# Designing a minibinder for oxidized purine nucleoside triphosphate hydrolase

Our target is oxidized purine nucleoside triphosphate hydrolase from Spirochaetaceae.

Target sequence: MKRASLETSFPRSLAKSATSSPLDWSSYRPDDTAVLCFLRKPGWLLLIRKKRGLGAGKINGPGGKTEPGETPRDTAIRETREEVGLIPSEPRHQGALRFAFADGYRLEVHIFTATSWEGSLCETDEALPFWCPQEEIPYTEMWEDDILWLPAVLEGKSVEGEMFLRGDSLEFWDLRCSDDHQVG

Starting binder: MKSIKEFMKKFFGLLRALANAGLDPAIAAHPIAQLVKQKDFSLEELKEVLEEAKKYLKENPDEDEEDKEANEVVKEFIKLLEKEIEKREKEEKQ

Folding the sequences together gives this model.
């Protein structure tokens, strides 16, 4: 009764694990900042099979770590071009997720989407790209957290949250979403 | 392999949250149904998932708008899972 009729931009709970938080998130400082940038056309999104780095062998969106002096938006554009040969036009920020791994690594990931781009799709040393029907997203080959937030992103919501992983196993999550109010 | 109960615990909360975020029930149910279809579940394990979803509806009657919306998503998930089970049962006869 009080959810969708309230227009505000403050986040609502999206998914929350029953487990206790494994760390104090108020002191969280990322070791790296990275992006994911999902290119979309009606009914489809561009995914990659990652060849190197964290998550090699998994399916993910195009993306990578920021470099000094970049905004996350700059990173989304550069990494997409480097990984799959496409240059997103006006990628839209749709999330910020804070990851902590059991080995101590901390990664903050910003989520972008884009519906227009230049360039030609190509396989690179970093990634094997493919267009995926939105109804056939292979969640079993992706990080365990993706199914918790990607559906909301694909429906136009913005997401935020904290997640803890031990290896490939997701052990804690606290995710929130908000309506994505685009102002032209 | 994770127990069916543990597997489903992650997703009932998500189904509820997606319903409360205003996603159409069929759209909200589809990713979870797709994940279930992609897992290496036996036909018997799929039937356990179906029973857990039906149990959820029994244990969470429509007491307020939040429950009602979540239950509509669970009902859509049940429909999708019943189709998959029927498909696999037909394939086993062939």
């Amino acid at each position: 009764m009080k959810r969708a009729s309230l227009e505000t931009s403050f986040p609502r709970s999206l998914a929350k694990s029953a487990t206790s938080s494994p760390l104090d998130w108020s002191s969280y400082r990322p070791d790296d900042t990275a992006v994911l940038c999902f290119l979309r056309k009606p009914g489809w999104l561009l995914l990659i099979r990652k060849k190197r780095g964290l998550g090699a062998g998994k399916i993910n969106g195009p993306g990578g770590k920021t470099e000094p002096g970049e905004t996350p938006r700059d990173t989304a554009i550069r990494e997409t071009r480097e990984e799959v040969g496409l240059i997103p036009s006006e990628p839209r920020h749709q999330g910020a997720l804070r990851f902590a791994f059991a080995d101590g690594y901390r990664l903050e990931v910003h989520i972008f989407t884009a519906t227009s781009w230049e360039g030609s799709l190509c396989e690179t040393d970093e990634a094997l790209p493919f267009w995926c029907p939105q109804e056939e997203i292979p969640y079993t080959e992706m990080w365990e957290d993706d199914i918790l937030w990607l559906p909301a992103v694909l429906e136009g919501k913005s997401v935020e949250g904290e997640m803890f992983l031990r290896g490939d196993s997701l052990e804690f999550w606290d995710l929130r979403c908000s309506d994505d109010h685009q102002v032209g | 392999m994770k127990s069916i109960k543990e597997f489903m615990k992650k997703f009932f909360g998500l189904l509820r949250a997606l319903a409360n975020a205003g996603l159409d029930p069929a759209i909200a149910a589809h990713p979870i149904a797709q994940l279930v279809k992609q897992k290496d579940f036996s036909l018997e394990e799929l039937k356990e998932v179906l029973e857990e979803a039906k149990k959820y509806l029994k244990e969470n009657p429509d007491e307020d708008e939040e429950d009602k919306e979540a239950n509509e998503v669970v009902k859509e998930f049940i429909k999708l899972l019943e189709k998959e089970i029927e498909k696999r049962e037909k394939e086993e006869k062939q």

Every structure and outcome here reflects how a prediction model sees the interface, and none comes from a lab measurement.

## Along the binder's first two helices

We begin with Q to W at position 34, in the binder's second helix. Q34 hydrogen bonds to the backbone of the target's E135 and I137 and rests against E135 and E136. The modelled interface deteriorates sharply, and the binder can no longer be placed with confidence. A bulky indole probably cannot reproduce the bonds that a slender amide makes with this loop.

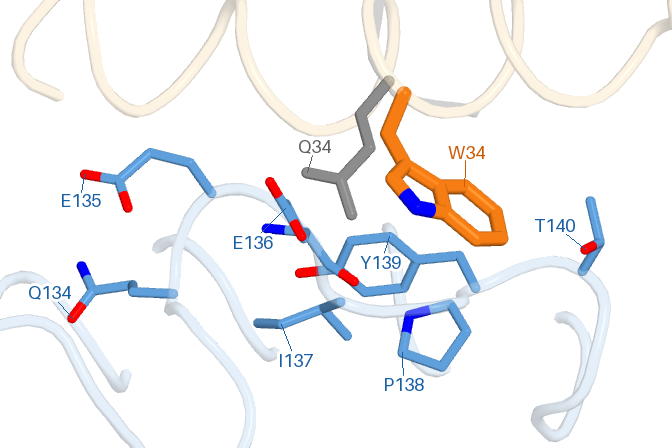
Q to W at position 34 beside target residues Q134 to T140, with the old side chain gray, the new one orange and the target blue. Dashes in these pictures mark polar contacts in a single prediction; the description keeps to bonds found in a majority of the models.

Now take F to Q at position 7, in the first helix, where F7 has no consistent contact with the target. This variant ranks higher and becomes the baseline. Q7 makes no lasting contact either, although the binder's L23 now reaches the target's K157. The contacts don't readily explain the gain, so the effect may be indirect.

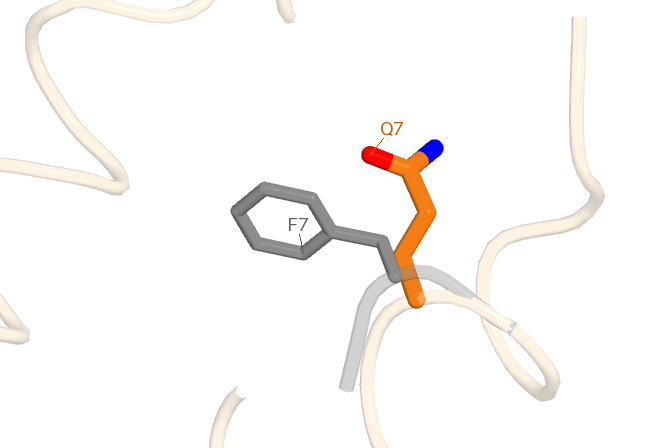
F to Q at position 7, with the old binder laid onto the new pose and no target residue close enough to draw.

Back in the second helix, we try Q to M at position 38. Q38 lies against the target's P138 and hydrogen bonds to the backbone of I137, Y139 and T140. The mutation is expected to hurt badly. No reliable pose emerges, presumably because methionine has glutamine's reach without the amide that holds this backbone.

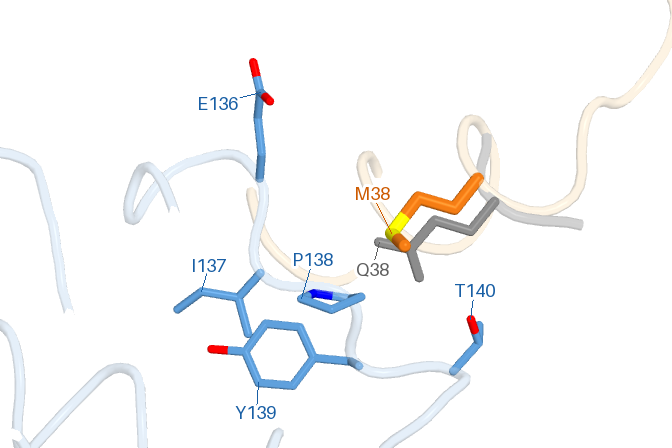
Q to M at position 38, with target residues E136 to T140.

Next comes L to Q at position 18, where the first helix leans on the target's P151. The variant ranks far lower, and its placement is uncertain. A proline ring offers a nonpolar surface, so an amide here would likely give up water without finding a partner.

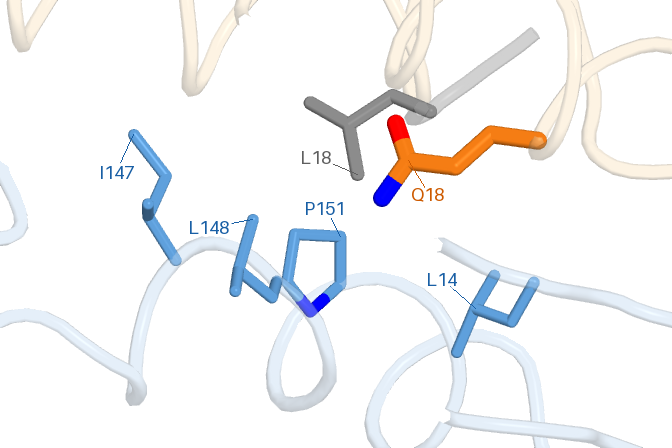
L to Q at position 18, with the target's L14, I147, L148 and P151.

What about L to V at position 18, putting a smaller hydrophobic residue in place of the leucine that touches P151? The modelled interface deteriorates. V18 only grazes the target's L14, and a new hydrogen bond from the binder's Q38 to the target's T140 does not compensate. Together, the two variants suggest that this site needs both nonpolar character and leucine's length.

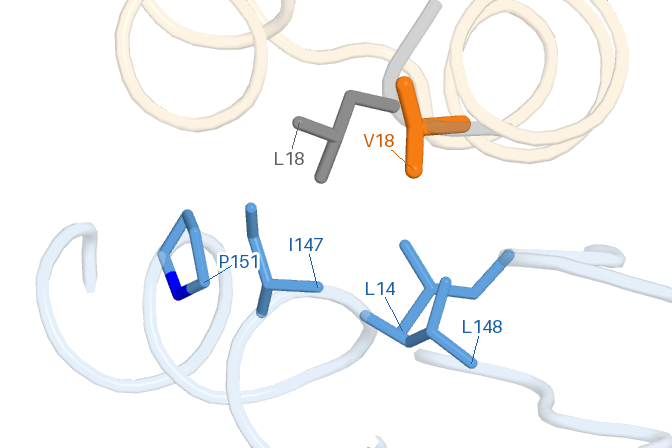
L to V at position 18, with the target's L14, I147, L148 and P151.

The next mutation is I to F at position 27, in the second helix, where I27 sits against the target's E155. It ranks much lower, leaving no trustworthy pose to inspect. Both side chains are hydrophobic, so the likely trouble is shape: a rigid ring may not fit where isoleucine does.

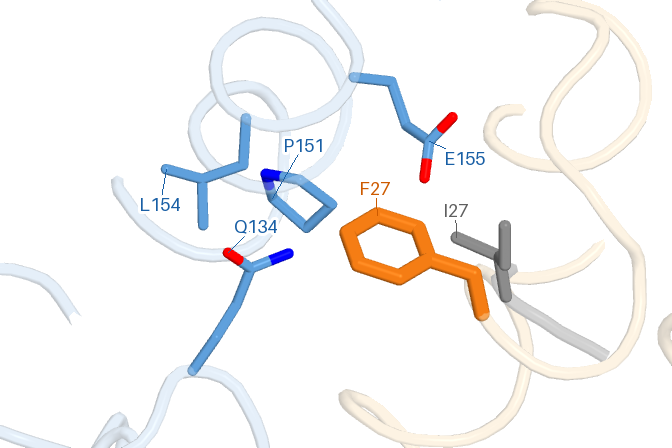
I to F at position 27, with the target's Q134, P151, L154 and E155.

## Facing the target's strands

Consider A to L at position 21, in the first helix, where the binder's alanine touches the target's L14. The modelled interface improves greatly, and this is our new baseline. L21 nestles against A15, L175 and C177, apparently filling a nonpolar patch that a methyl group cannot span.

The neighbors adjust as well. The binder's K10 forms a salt bridge with the target's E144, its N20 meets the target's A15, and its L23 meets the target's A152. Meanwhile, the binder's A17 loses its close packing with A15.

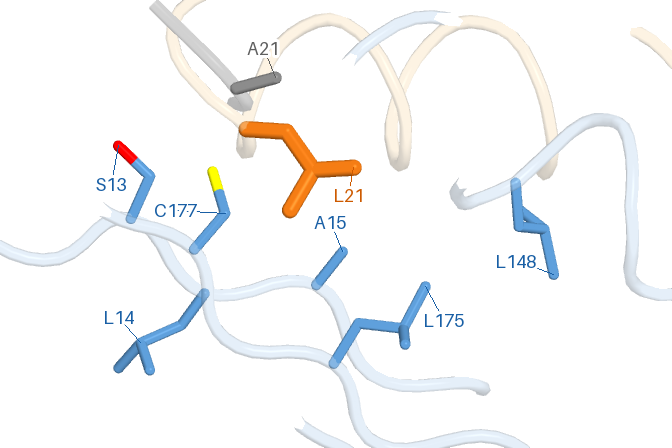
A to L at position 21, with the target's S13, L14, A15, L148, L175 and C177.

One helical turn back, we make A to Y at position 17. The binder's A17 just brushes the target's A15, L148 and W173. This mutation is expected to hurt. Y17 presses on A15 and L148 and hydrogen bonds to the L148 backbone, but the pose shifts. The binder's L14 and L18 both come off L148, and K10 loses its salt bridge. The ring seems to win its contacts at its neighbors' expense.

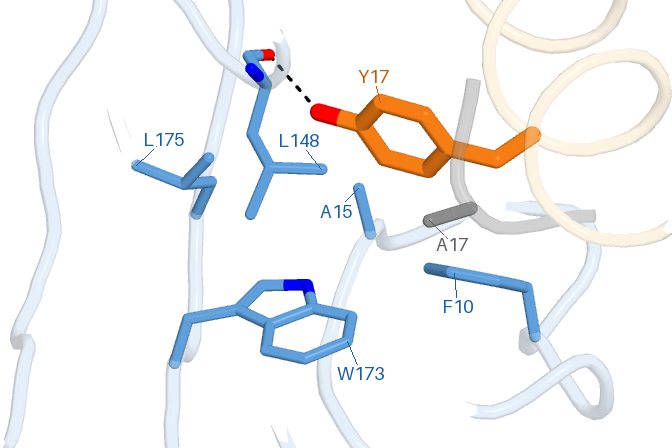
A to Y at position 17, with the target's F10, A15, L148, W173 and L175.

We turn to N to V at position 20. The binder's N20 touches the target's A15 and shares a backbone-to-backbone hydrogen bond with the target's L14. The variant ranks lower. V20 lies against both residues, but the backbone hydrogen bond now involves the target's S13, and the binder's L21 loses L175. Valine branches close to the backbone, which may nudge this end of the helix out of position.

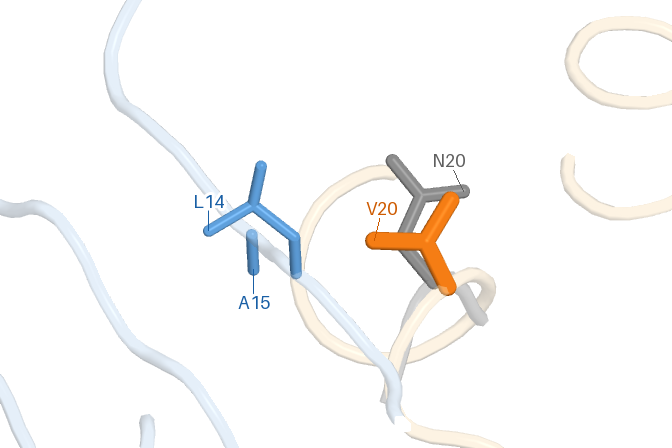
N to V at position 20, with the target's L14 and A15.

Then we try A to W at position 17, again replacing the alanine that skims A15, L148 and W173. Here the modelled interface deteriorates. W17 reaches the target's A15, L148, L175 and C177 and bonds to the L148 backbone, yet the binder shifts. Its K10 loses E144, its L18 loses L148, and its N20 loses A15. As with tyrosine, making room for the ring probably costs more than it returns.

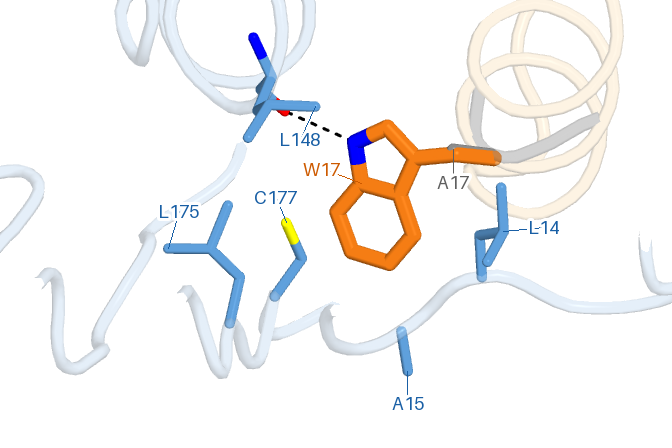
A to W at position 17, with the old binder laid onto the new pose and the target's L14, A15, L148, L175 and C177 drawn.

With A to V at position 17, we add just two carbons to that lightly touching alanine. This variant also ranks below the baseline. V17 makes firmer contact with the target's A15, L148 and W173, while the K10 salt bridge and the binder's L21 contact with L175 disappear. All three larger residues cost that salt bridge, suggesting that alanine's small size lets the helix sit properly.

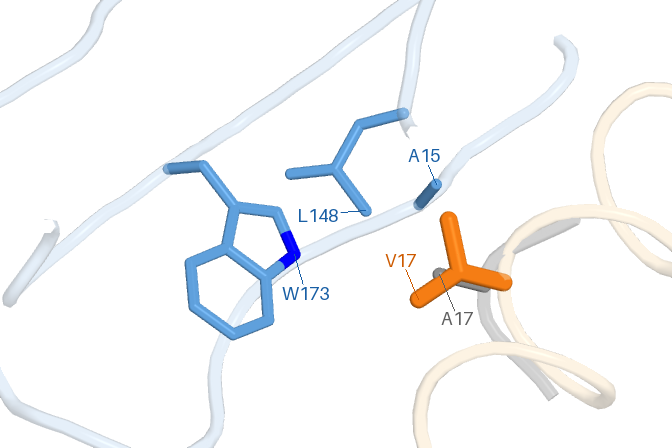
A to V at position 17, with the target's A15, L148 and W173.

## The target loop around P138

We return to the second helix for Q to I at position 38. In this baseline, Q38 bonds to the backbone of the target's I137, Y139 and T140 and rests on P138 and T140. The variant ranks far lower, with no dependable pose. Isoleucine and methionine differ in shape, but neither has an amide, which points to hydrogen bonding as the requirement.

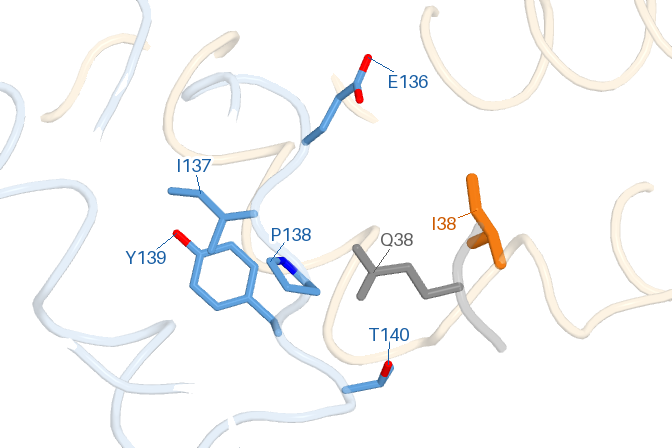
Q to I at position 38, with the variant laid onto the earlier design's pose and target residues E136 to T140 drawn.

## The first helix near W173 and L148

Now we make G to E at position 13, where the binder's glycine has no regular contact with the target. The mutation is expected to help, and we carry it into the baseline. E13 lies against the target's W173. That added contact may explain the gain, and replacing a flexible glycine could also steady the helix.

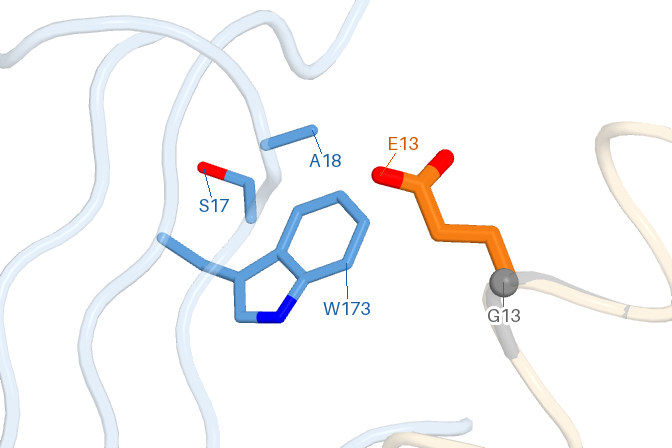
G to E at position 13, with the target's S17, A18 and W173.

Next door is L to I at position 14, where the binder's leucine sits on the target's I147 and L148. The ranking is essentially unchanged, so we keep leucine. I14 holds both contacts, while the binder's L23 gains the target's P151 and its L35 loses the target's Y139. This nonpolar site appears to accept either isomer.

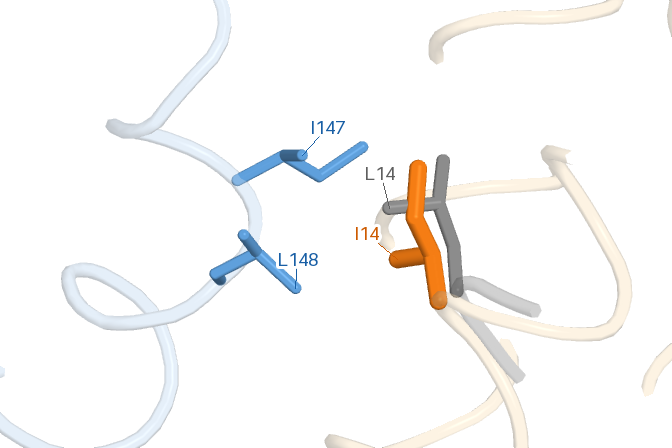
L to I at position 14, with the target's I147 and L148.

We also try E to K at position 13, reversing the charge of the side chain that touches the target's W173. The modelled interface deteriorates, and the baseline stays. K13 finds no stable contact. Lysine also suits helices, so glutamate's advantage probably involves its charge or its fit against W173, beyond simply replacing glycine.

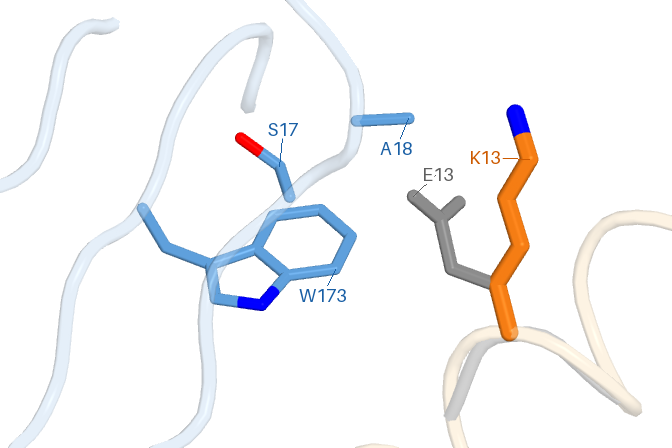
E to K at position 13, with the target's S17, A18 and W173.

## What this target wants

The best design combines F to Q at position 7, A to L at position 21 and G to E at position 13. It ranks far higher than the start, with a confidently predicted interface.

Final binder: MKSIKEQMKKFFELLRALANLGLDPAIAAHPIAQLVKQKDFSLEELKEVLEEAKKYLKENPDEDEEDKEANEVVKEFIKLLEKEIEKREKEEKQ

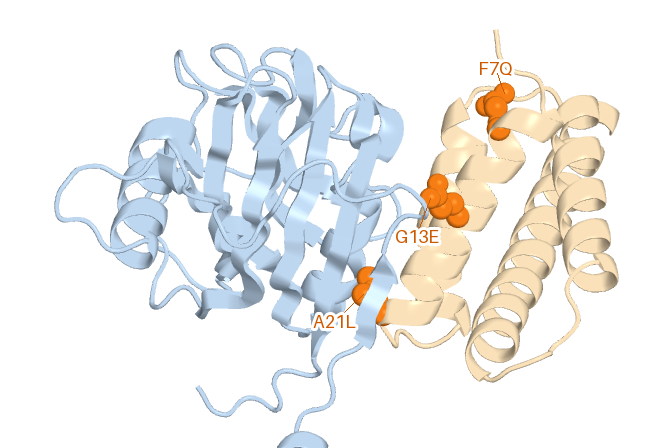
The whole final complex, with the target pale blue, the binder pale orange and the side chains that differ from the start as orange spheres.

On the binder's first helix, the predictions favor well-fitted aliphatic side chains: leucine or isoleucine at 14 against the target's I147 and L148, leucine at 18 beside L148, and leucine at 21 against A15, L175 and C177. They also prefer glutamate at 13 near the target's W173, alanine at 17, asparagine over valine at 20, and glutamine over phenylalanine at 7, away from the target.

On the second helix, they favor glutamines at 34 and 38, bonding to the target's backbone between E135 and T140, and isoleucine at 27 beside E155. The binder's L23, H30, P31, I32 and L35 also contribute contacts, though no variant tests them.

The predictions argue against hydrophobic replacements for those two glutamines, a polar or shorter residue at 18, phenylalanine at 27 and lysine at 13. They also disfavor extra bulk at 17, where new contacts come at the cost of established ones nearby.